# Reading a Minibinder's Interface with a DUF2255 Protein

Our target is a DUF2255 family protein from Limosilactobacillus, possibly just one domain of it.

Its sequence is: MRWAKKEIEQINTTQVIHNKPLNNDNTFFEERPIWVVAFTNRLFVRAELGIETKWYKKCIANGGVIDVLGQSYHVIYVPVTNPQTIKCVTQKYLDKYHWQLPIKLMISRNVENSTLELIKK

We start from this 77-residue minibinder: MSFPSDPKEKQEAYKEFQKIQKKYYKKLKKLKKEGNREKMKEVIEELEKFLKRKFKNPDSQFDQRLLLRFLRKEFLN

Modelled complex:
Amino acid sequence: MRWAKKEIEQINTTQVIHNKPLNNDNTFFEERPIWVVAFTNRLFVRAELGIETKWYKKCIANGGVIDVLGQSYHVIYVPVTNPQTIKCVTQKYLDKYHWQLPIKLMISRNVENSTLELIKK
Amino acid sequence: MSFPSDPKEKQEAYKEFQKIQKKYYKKLKKLKKEGNREKMKEVIEELEKFLKRKFKNPDSQFDQRLLLRFLRKEFLN
């Protein structure tokens, strides 16, 4: 299901979303704030510790829920493998978070490889 | 007193977080020039405790962790 333009605009105004990956039994693995960026009405996240991160693996395996601005969305997480898309997402991270010193960690190659697209169920 | 649900209050807290980042980064750069690694370690530890007390909103936990990871890498490694 596509994101509405208004949803993208609202989500892009927030610093973080609350990410709630699912376990196999449909309980929540965790709830934690993470950064989010938008590109061409698509939403993307990255794991600060890369693809070996437990929540990253849960997201791919089971999907999850994101909470943002009082709304909840069931999503699936699709790894982004297209290098041009990864570069565009990196630029959106820079555009949105350049003022934060640790942006350098989030645009590193290891963290770029953890780019996930959020797709509404 | 009450936890802010107001977008303006969240934005003001975030601007304050930015000011703290810049202040401590400037302090750490000065200490690095002086070669005082032990003081840099102490300053980063003080910052961690300060941020945890000051920004109790769960939304800030990611930003705090990421900042501390960056500073440790930049100044202690």

The site on the target combines a hydrophobic helical patch around L101 and P102, a strand carrying R32, P33 and I34, and loops bearing Q15, W35, E48 and W99. The binder meets it with helix 1, helix 3 and the loop just before helix 3.

Every structure and every shift in binding here comes from computation, not measurement. Each trial modifies the best design so far, which we call the template.

## Trial 1: F62D+D63E

We begin in the binder's loop with F62D+D63E. F62 rests on the target's P33, I34 and W35, and D63 hydrogen-bonds to W35.

Against the template, this pair is predicted to make a poorer binder. No reliable pose emerges. Putting a charge against a nonpolar surface may be costly, but we cannot separate the two changes.

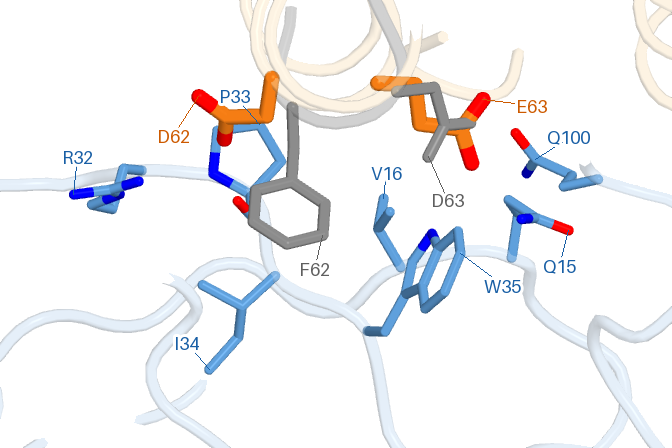
F62D+D63E laid onto the earlier pose near target P33, I34 and W35, with old side chains in gray, new ones in orange and target residues in blue. In every panel, a dashed line is a polar contact in that particular model; the description keeps to bonds found in a majority of the models.

## Trial 2: Y14W+Q64E

Next comes Y14W+Q64E. On helix 1, Y14 touches the target's Q15 and W99 and hydrogen-bonds to Q15. On helix 3, Q64 has no stable partner.

The predicted interaction benefits greatly, and this becomes the template. W14 lies against the target's Q15 and Q100, while E64 only grazes P33. The binder also repositions: its loop backbone hydrogen-bonds to the target's H18, and D63 forms a salt bridge with R32. That new seating may matter more than either side chain's own contacts.

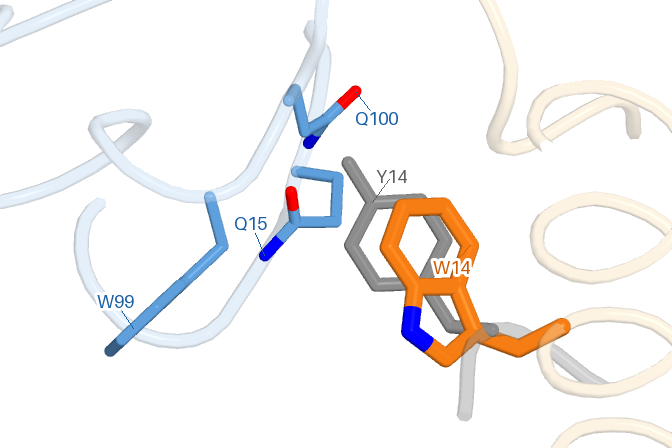
Y14W beside target Q15, W99 and Q100.

## Trial 3: D63S+F70L

Now consider D63S+F70L. D63 pairs with the target's R32 and touches P33, while F70, on helix 3, covers L101, P102 and L105.

In predicted binding, this variant is severely impaired, and it finds no dependable pose. Serine gives up the charge and leucine the aromatic ring, and either loss could be responsible.

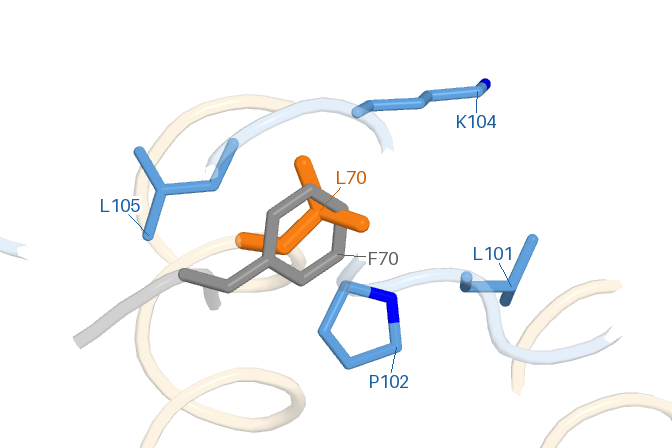
F70L near target L101, P102, K104 and L105.

## Trial 4: D63I

D63I replaces that same loop aspartate, the partner of the target's R32, on its own.

Adding it should make binding much weaker. Isoleucine merely brushes the target's Q15, W35, Q100 and P102. The pose moves, and binder R65 loses its salt bridge to the target's E30. A hydrocarbon cannot pair with arginine, which probably explains some of the damage.

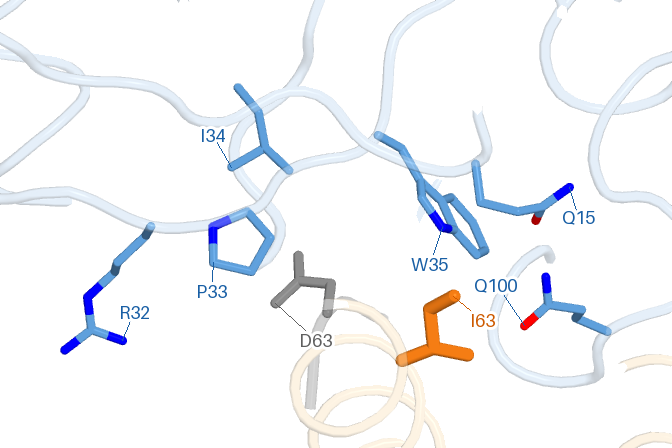
D63I among target Q15, R32, P33, W35 and Q100.

## Trial 5: R69K

R69K keeps a positive charge on helix 3. R69 forms a salt bridge with the target's E48, touches L49 and sits near the like-charged R32.

Compared with the template, we predict a poorer binder. Lysine retains the E48 bridge but loses L49, and binder E74 parts from the target's K104. Charge alone seems insufficient; arginine's broad, flat tip may fit better.

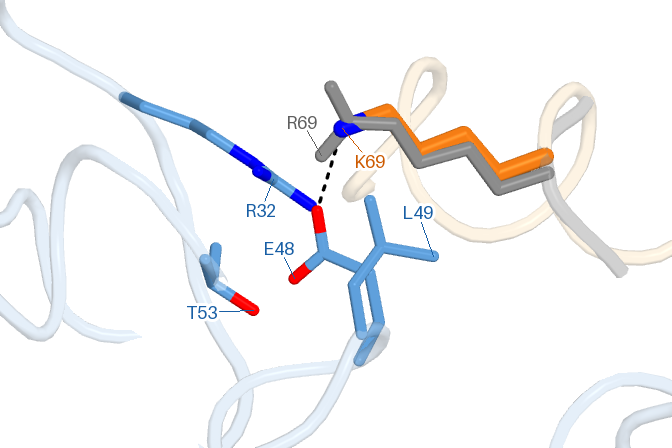
R69K near target R32, E48 and L49.

## Trial 6: W14Y

W14Y returns position 14 to tyrosine. The tryptophan being replaced touches the target's Q15 and Q100.

The modelled interaction benefits, and we carry this change forward. Y14 contacts the target's Q15 and W99, binder Q18 regains W99, and binder Q21 again hydrogen-bonds to the L101 backbone. The smaller ring probably lets helix 1 settle closer.

Notice that only Q64E now separates us from the start. It therefore earns the credit for the earlier gain, although its sparse contacts do not say why.

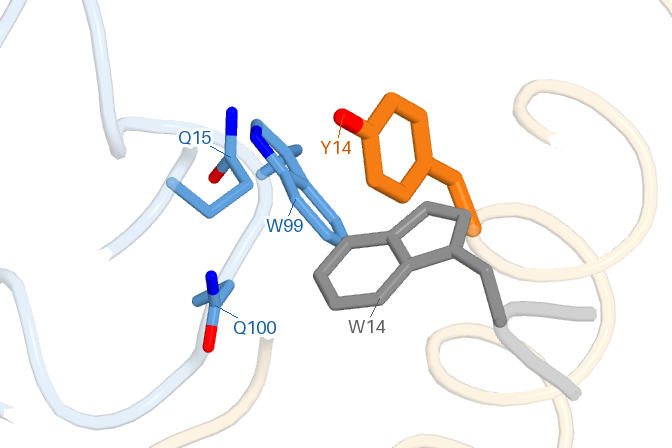
W14Y beside target Q15, W99 and Q100.

## Trial 7: Q18K+S60A+Q61E

Here we have Q18K+S60A+Q61E. Q18, on helix 1, leans on the target's W99. In the loop, the S60 backbone hydrogen-bonds to the target's H18, and Q61 to T14 and the Q15 backbone.

Binding is predicted to improve, giving us a new template. K18 stays on W99 and A60 has no lasting contact, while E61 lies against the target's V16 and H18 and hydrogen-bonds to the histidine. Lysine suits an aromatic face and glutamate suits histidine, so either could contribute.

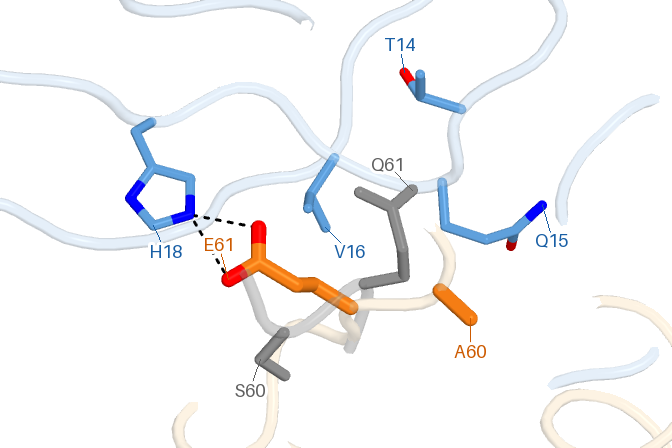
Q61E and S60A near target T14, Q15, V16 and H18.

## Trial 8: K18M

K18M exchanges the lysine lying on the target's W99 for an uncharged chain of similar length.

This should weaken binding considerably. Methionine still touches W99, but the binder shifts, breaking the hydrogen bonds from its K10 to the target's T13 and its E61 to H18. Perhaps lysine's charge attracts the tryptophan ring in a way simple packing cannot replace.

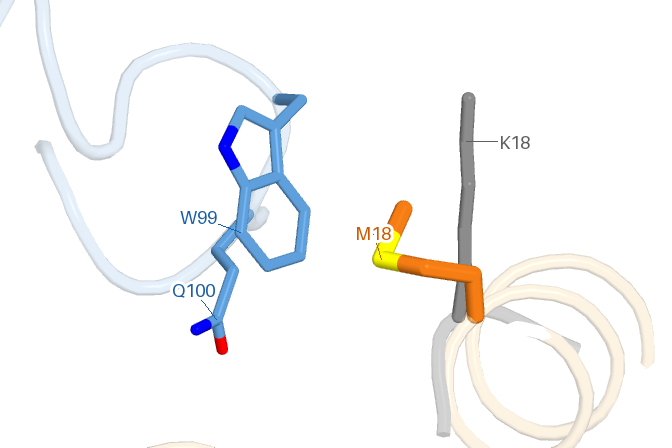
K18M beside target W99 and Q100.

## Trial 9: L67T+L71K

L67T+L71K alters two leucines on helix 3. L67 sits on the target's L101 and P102, and L71 just reaches L101.

Relative to the template, the prediction is a far poorer binder, with no convincing pose. Polar side chains probably suit this greasy patch badly, and threonine may also destabilize the helix.

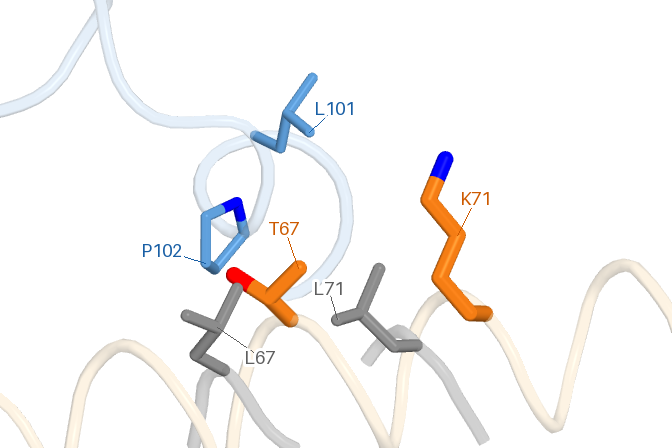
L67T+L71K near target L101 and P102.

## Trial 10: K10R+Y14W+F70L

Take K10R+Y14W+F70L. On helix 1, K10 hydrogen-bonds to the target's T13 backbone and Y14 touches Q15. On helix 3, F70 covers L101 and P102.

The computed interaction suffers badly. In an altered pose, R10 has no steady partner, W14 meets the target's Q15 and W99, and L70 lies on L101, K104 and L105. Binder F17 leaves W99, suggesting a displaced helix 1, but we cannot blame any single change.

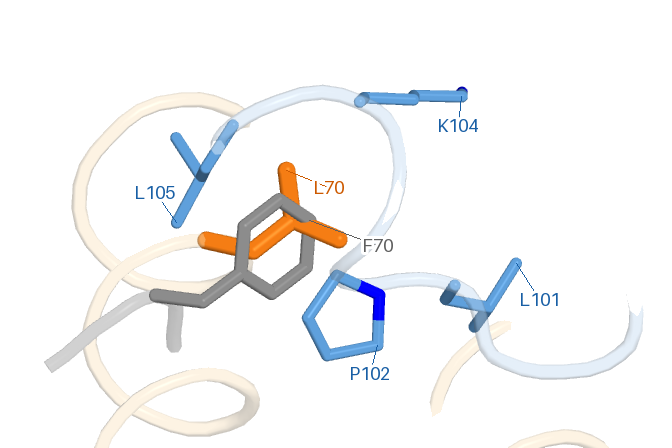
F70L beside target L101, P102, K104 and L105.

## Trial 11: D63W+R65W+F70E

In D63W+R65W+F70E, the outgoing D63 pairs with the target's R32, R65 on helix 3 pairs with E30, and F70 rests on L101 and P102.

Predicted binding is heavily impaired, and no trustworthy pose appears. Plausibly the chemistry is backwards: bulky rings replace salt bridges, while a charge faces the hydrophobic patch.

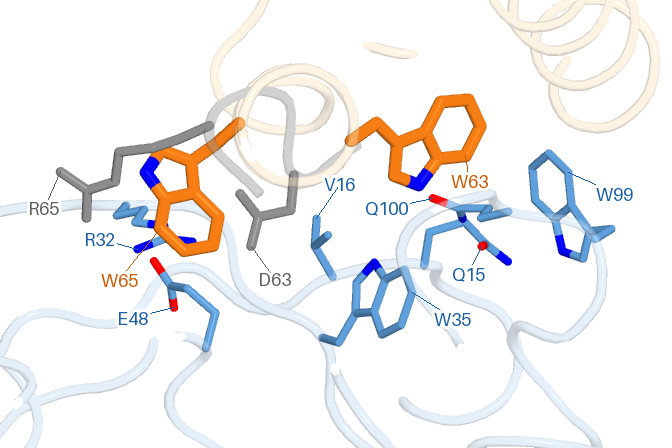
D63W and R65W laid onto the earlier pose near target R32, W35, E48 and W99.

## Trial 12: K18Q+E61Q+E64Q

K18Q+E61Q+E64Q restores three original glutamines. K18 touches the target's W99, E61 engages V16 and H18, and E64 has no consistent contact.

Together they should make binding much weaker. The pose changes, with Q18 still on W99 but neither Q61 nor Q64 holding the target. This fits a role for the charges, without telling us each one's share.

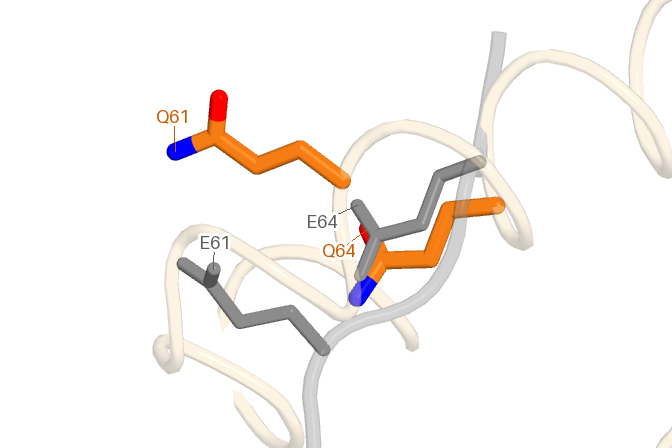
E61Q and E64Q, with the old binder laid onto the new pose and no target residue close enough to be drawn.

## Trial 13: F70A

F70A trims away the ring that covers the target's L101 and P102.

Set against the template, it is predicted to leave a much poorer binder. Alanine touches the target's P102 and L105 but misses L101, and helix 1 loses contacts as the binder moves. A methyl group probably covers too little of this patch.

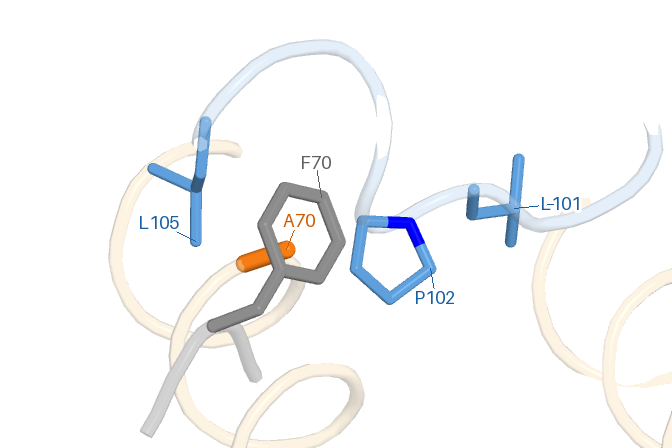
F70A beside target L101, P102 and L105.

## Trial 14: E61K+D63E

Back in the loop, E61K+D63E reverses the charge facing the target's V16 and H18 and lengthens the acid paired with R32.

The interaction is predicted to suffer greatly. The pose shifts, K61 finds no regular partner, and E63 hydrogen-bonds to the target's W35 and Q100 instead of bridging to R32. Side-chain length may matter at 63, though the charge reversal could also explain the loss.

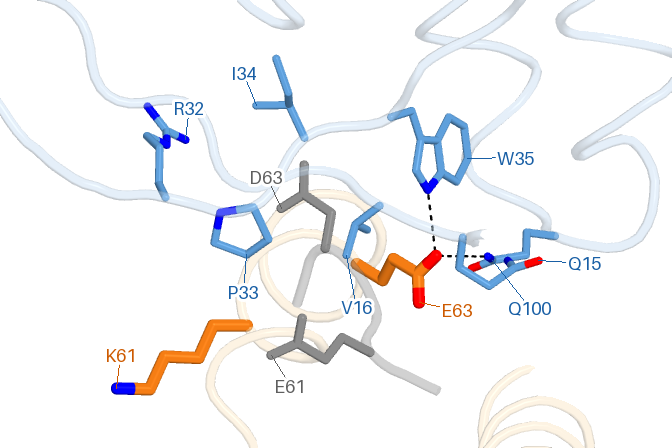
D63E and E61K near target V16, R32, W35 and Q100.

## Trial 15: D63V

D63V puts a compact, branched hydrocarbon where aspartate meets the target's R32 and P33.

Modelled binding is sharply impaired. Valine only skims the target's W35, Q100 and P102, and the binder slips out of position. With isoleucine faring similarly, we can infer that the lost carboxylate matters more than bulk.

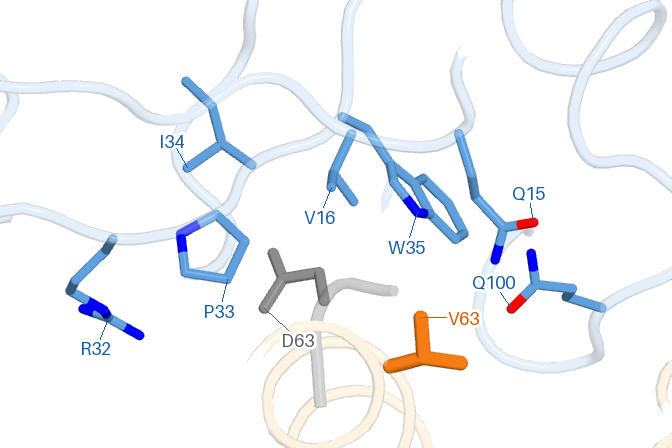
D63V among target R32, P33, W35 and Q100.

## Trial 16: K18V+R65F+R69I

K18V+R65F+R69I makes three basic residues hydrophobic. K18 lies on the target's W99, while R65 and R69 pair with E30 and E48, both close to the positive R32.

We expect these changes to weaken binding greatly. In a different pose, V18 touches the target's W99, F65 meets R32 and E48, and I69 meets L49 and L105. The new packing apparently cannot repay the lost charge interactions.

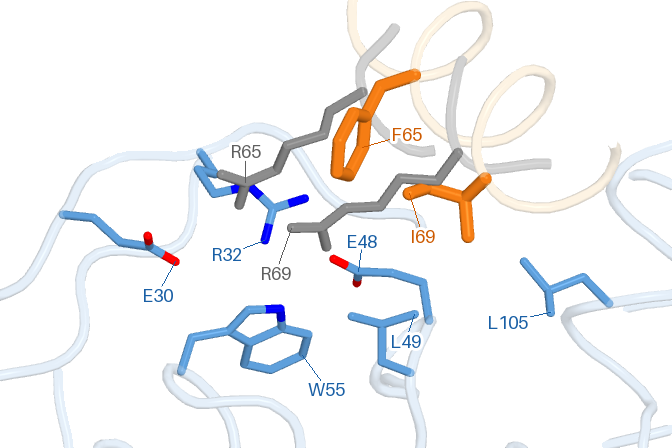
R69I and R65F near target E30, R32, E48, L49 and L105.

## Trial 17: K10R

K10R by itself swaps the lysine that hydrogen-bonds to the target's T13 backbone.

Beside the template, this is predicted to be a far poorer binder. Arginine keeps that bond, yet binder K18 leaves the target's W99 and binder E61 loses its bond to H18. The larger tip may nudge the interface, but local contacts do not explain so big a loss.

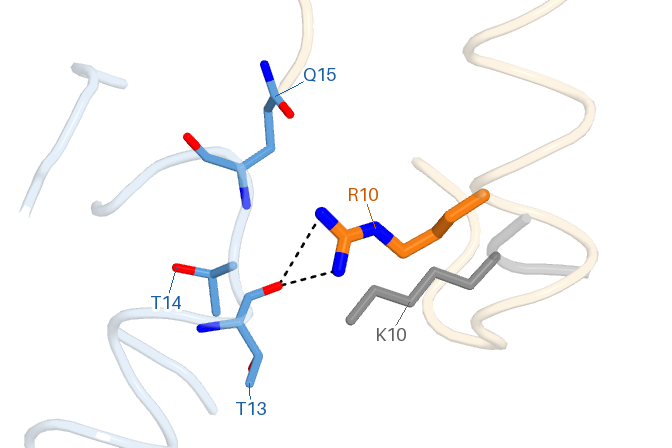
K10R beside target T13, T14 and Q15.

## Trial 18: L66Y+L71M+K73Q

On helix 3 we try L66Y+L71M+K73Q. L66 nestles among the target's W35, E48, P102 and M106, while L71 and K73 lightly touch L101 and L105, respectively.

The predicted interaction suffers substantially. M71 and Q73 remain peripheral, Y66 loses the target's M106, and helix 1 sheds contacts. Tyrosine may be too large for this hollow, though it is not tested alone.

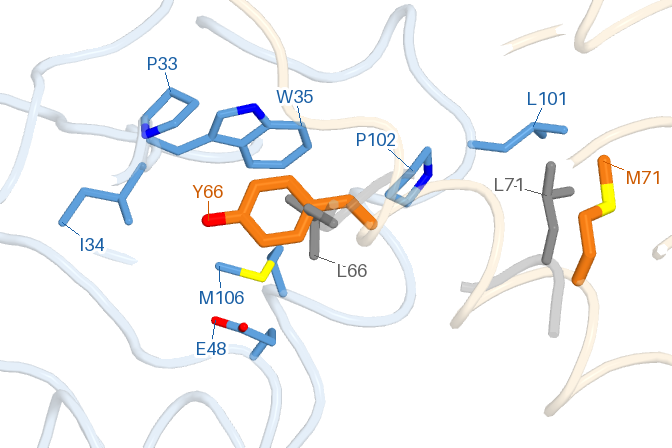
L66Y and L71M near target W35, E48, L101, P102 and M106.

## Trial 19: F17M+Y25F+F62A

F17M+Y25F+F62A changes three aromatic residues. On helix 1, F17 contacts the target's W99 and Q100, and Y25 contacts L101. In the loop, F62 touches Q15 and W99.

Binding is computed to be impaired. The pose moves: M17 scarcely reaches the target's Q100, F25 keeps L101, and A62 touches P33. Removing two rings from around W99 is a plausible cause.

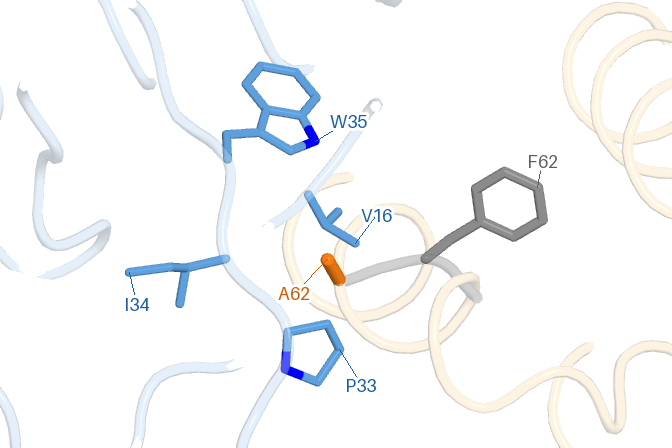
F62A, with the old binder laid onto the new pose, near target V16, P33, I34 and W35.

## What this target wants

The best design is the template from trial 7, carrying Q18K+S60A+Q61E+Q64E. It is predicted to bind far better than the start, with a confidently modelled interface.

Its sequence is: MSFPSDPKEKQEAYKEFKKIQKKYYKKLKKLKKEGNREKMKEVIEELEKFLKRKFKNPDAEFDERLLLRFLRKEFLN

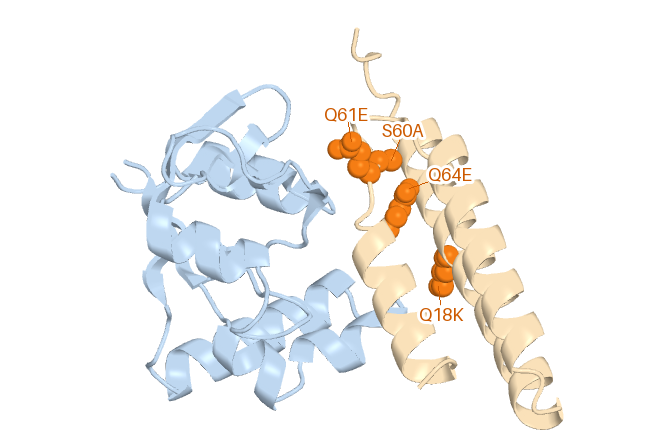
The final complex, with the target in pale blue, the binder in pale orange and side chains that differ from the start as orange spheres.

The predictions favor a hydrophobic center on helix 3, with the binder's L66, L67 and F70 covering the target's surface around L101 and P102. The evidence is most direct for a large side chain at 70.

Around that center they favor specific charges. Binder D63 pairs with the target's R32, R65 with E30 and R69 with E48, while E61 hydrogen-bonds to H18. Glutamate at binder position 64 also helps, despite making little contact.

On helix 1, they prefer lysine to arginine at 10, tyrosine to tryptophan at 14, and lysine to methionine at 18. The binder's F17 and F62 add rings beside the target's W99, and its Q21 and Y25 hold L101, although these four are never changed singly.

The predictions argue against making the charged positions greasy, putting polar groups on the hydrophobic patch, or assuming that lysine and arginine are interchangeable.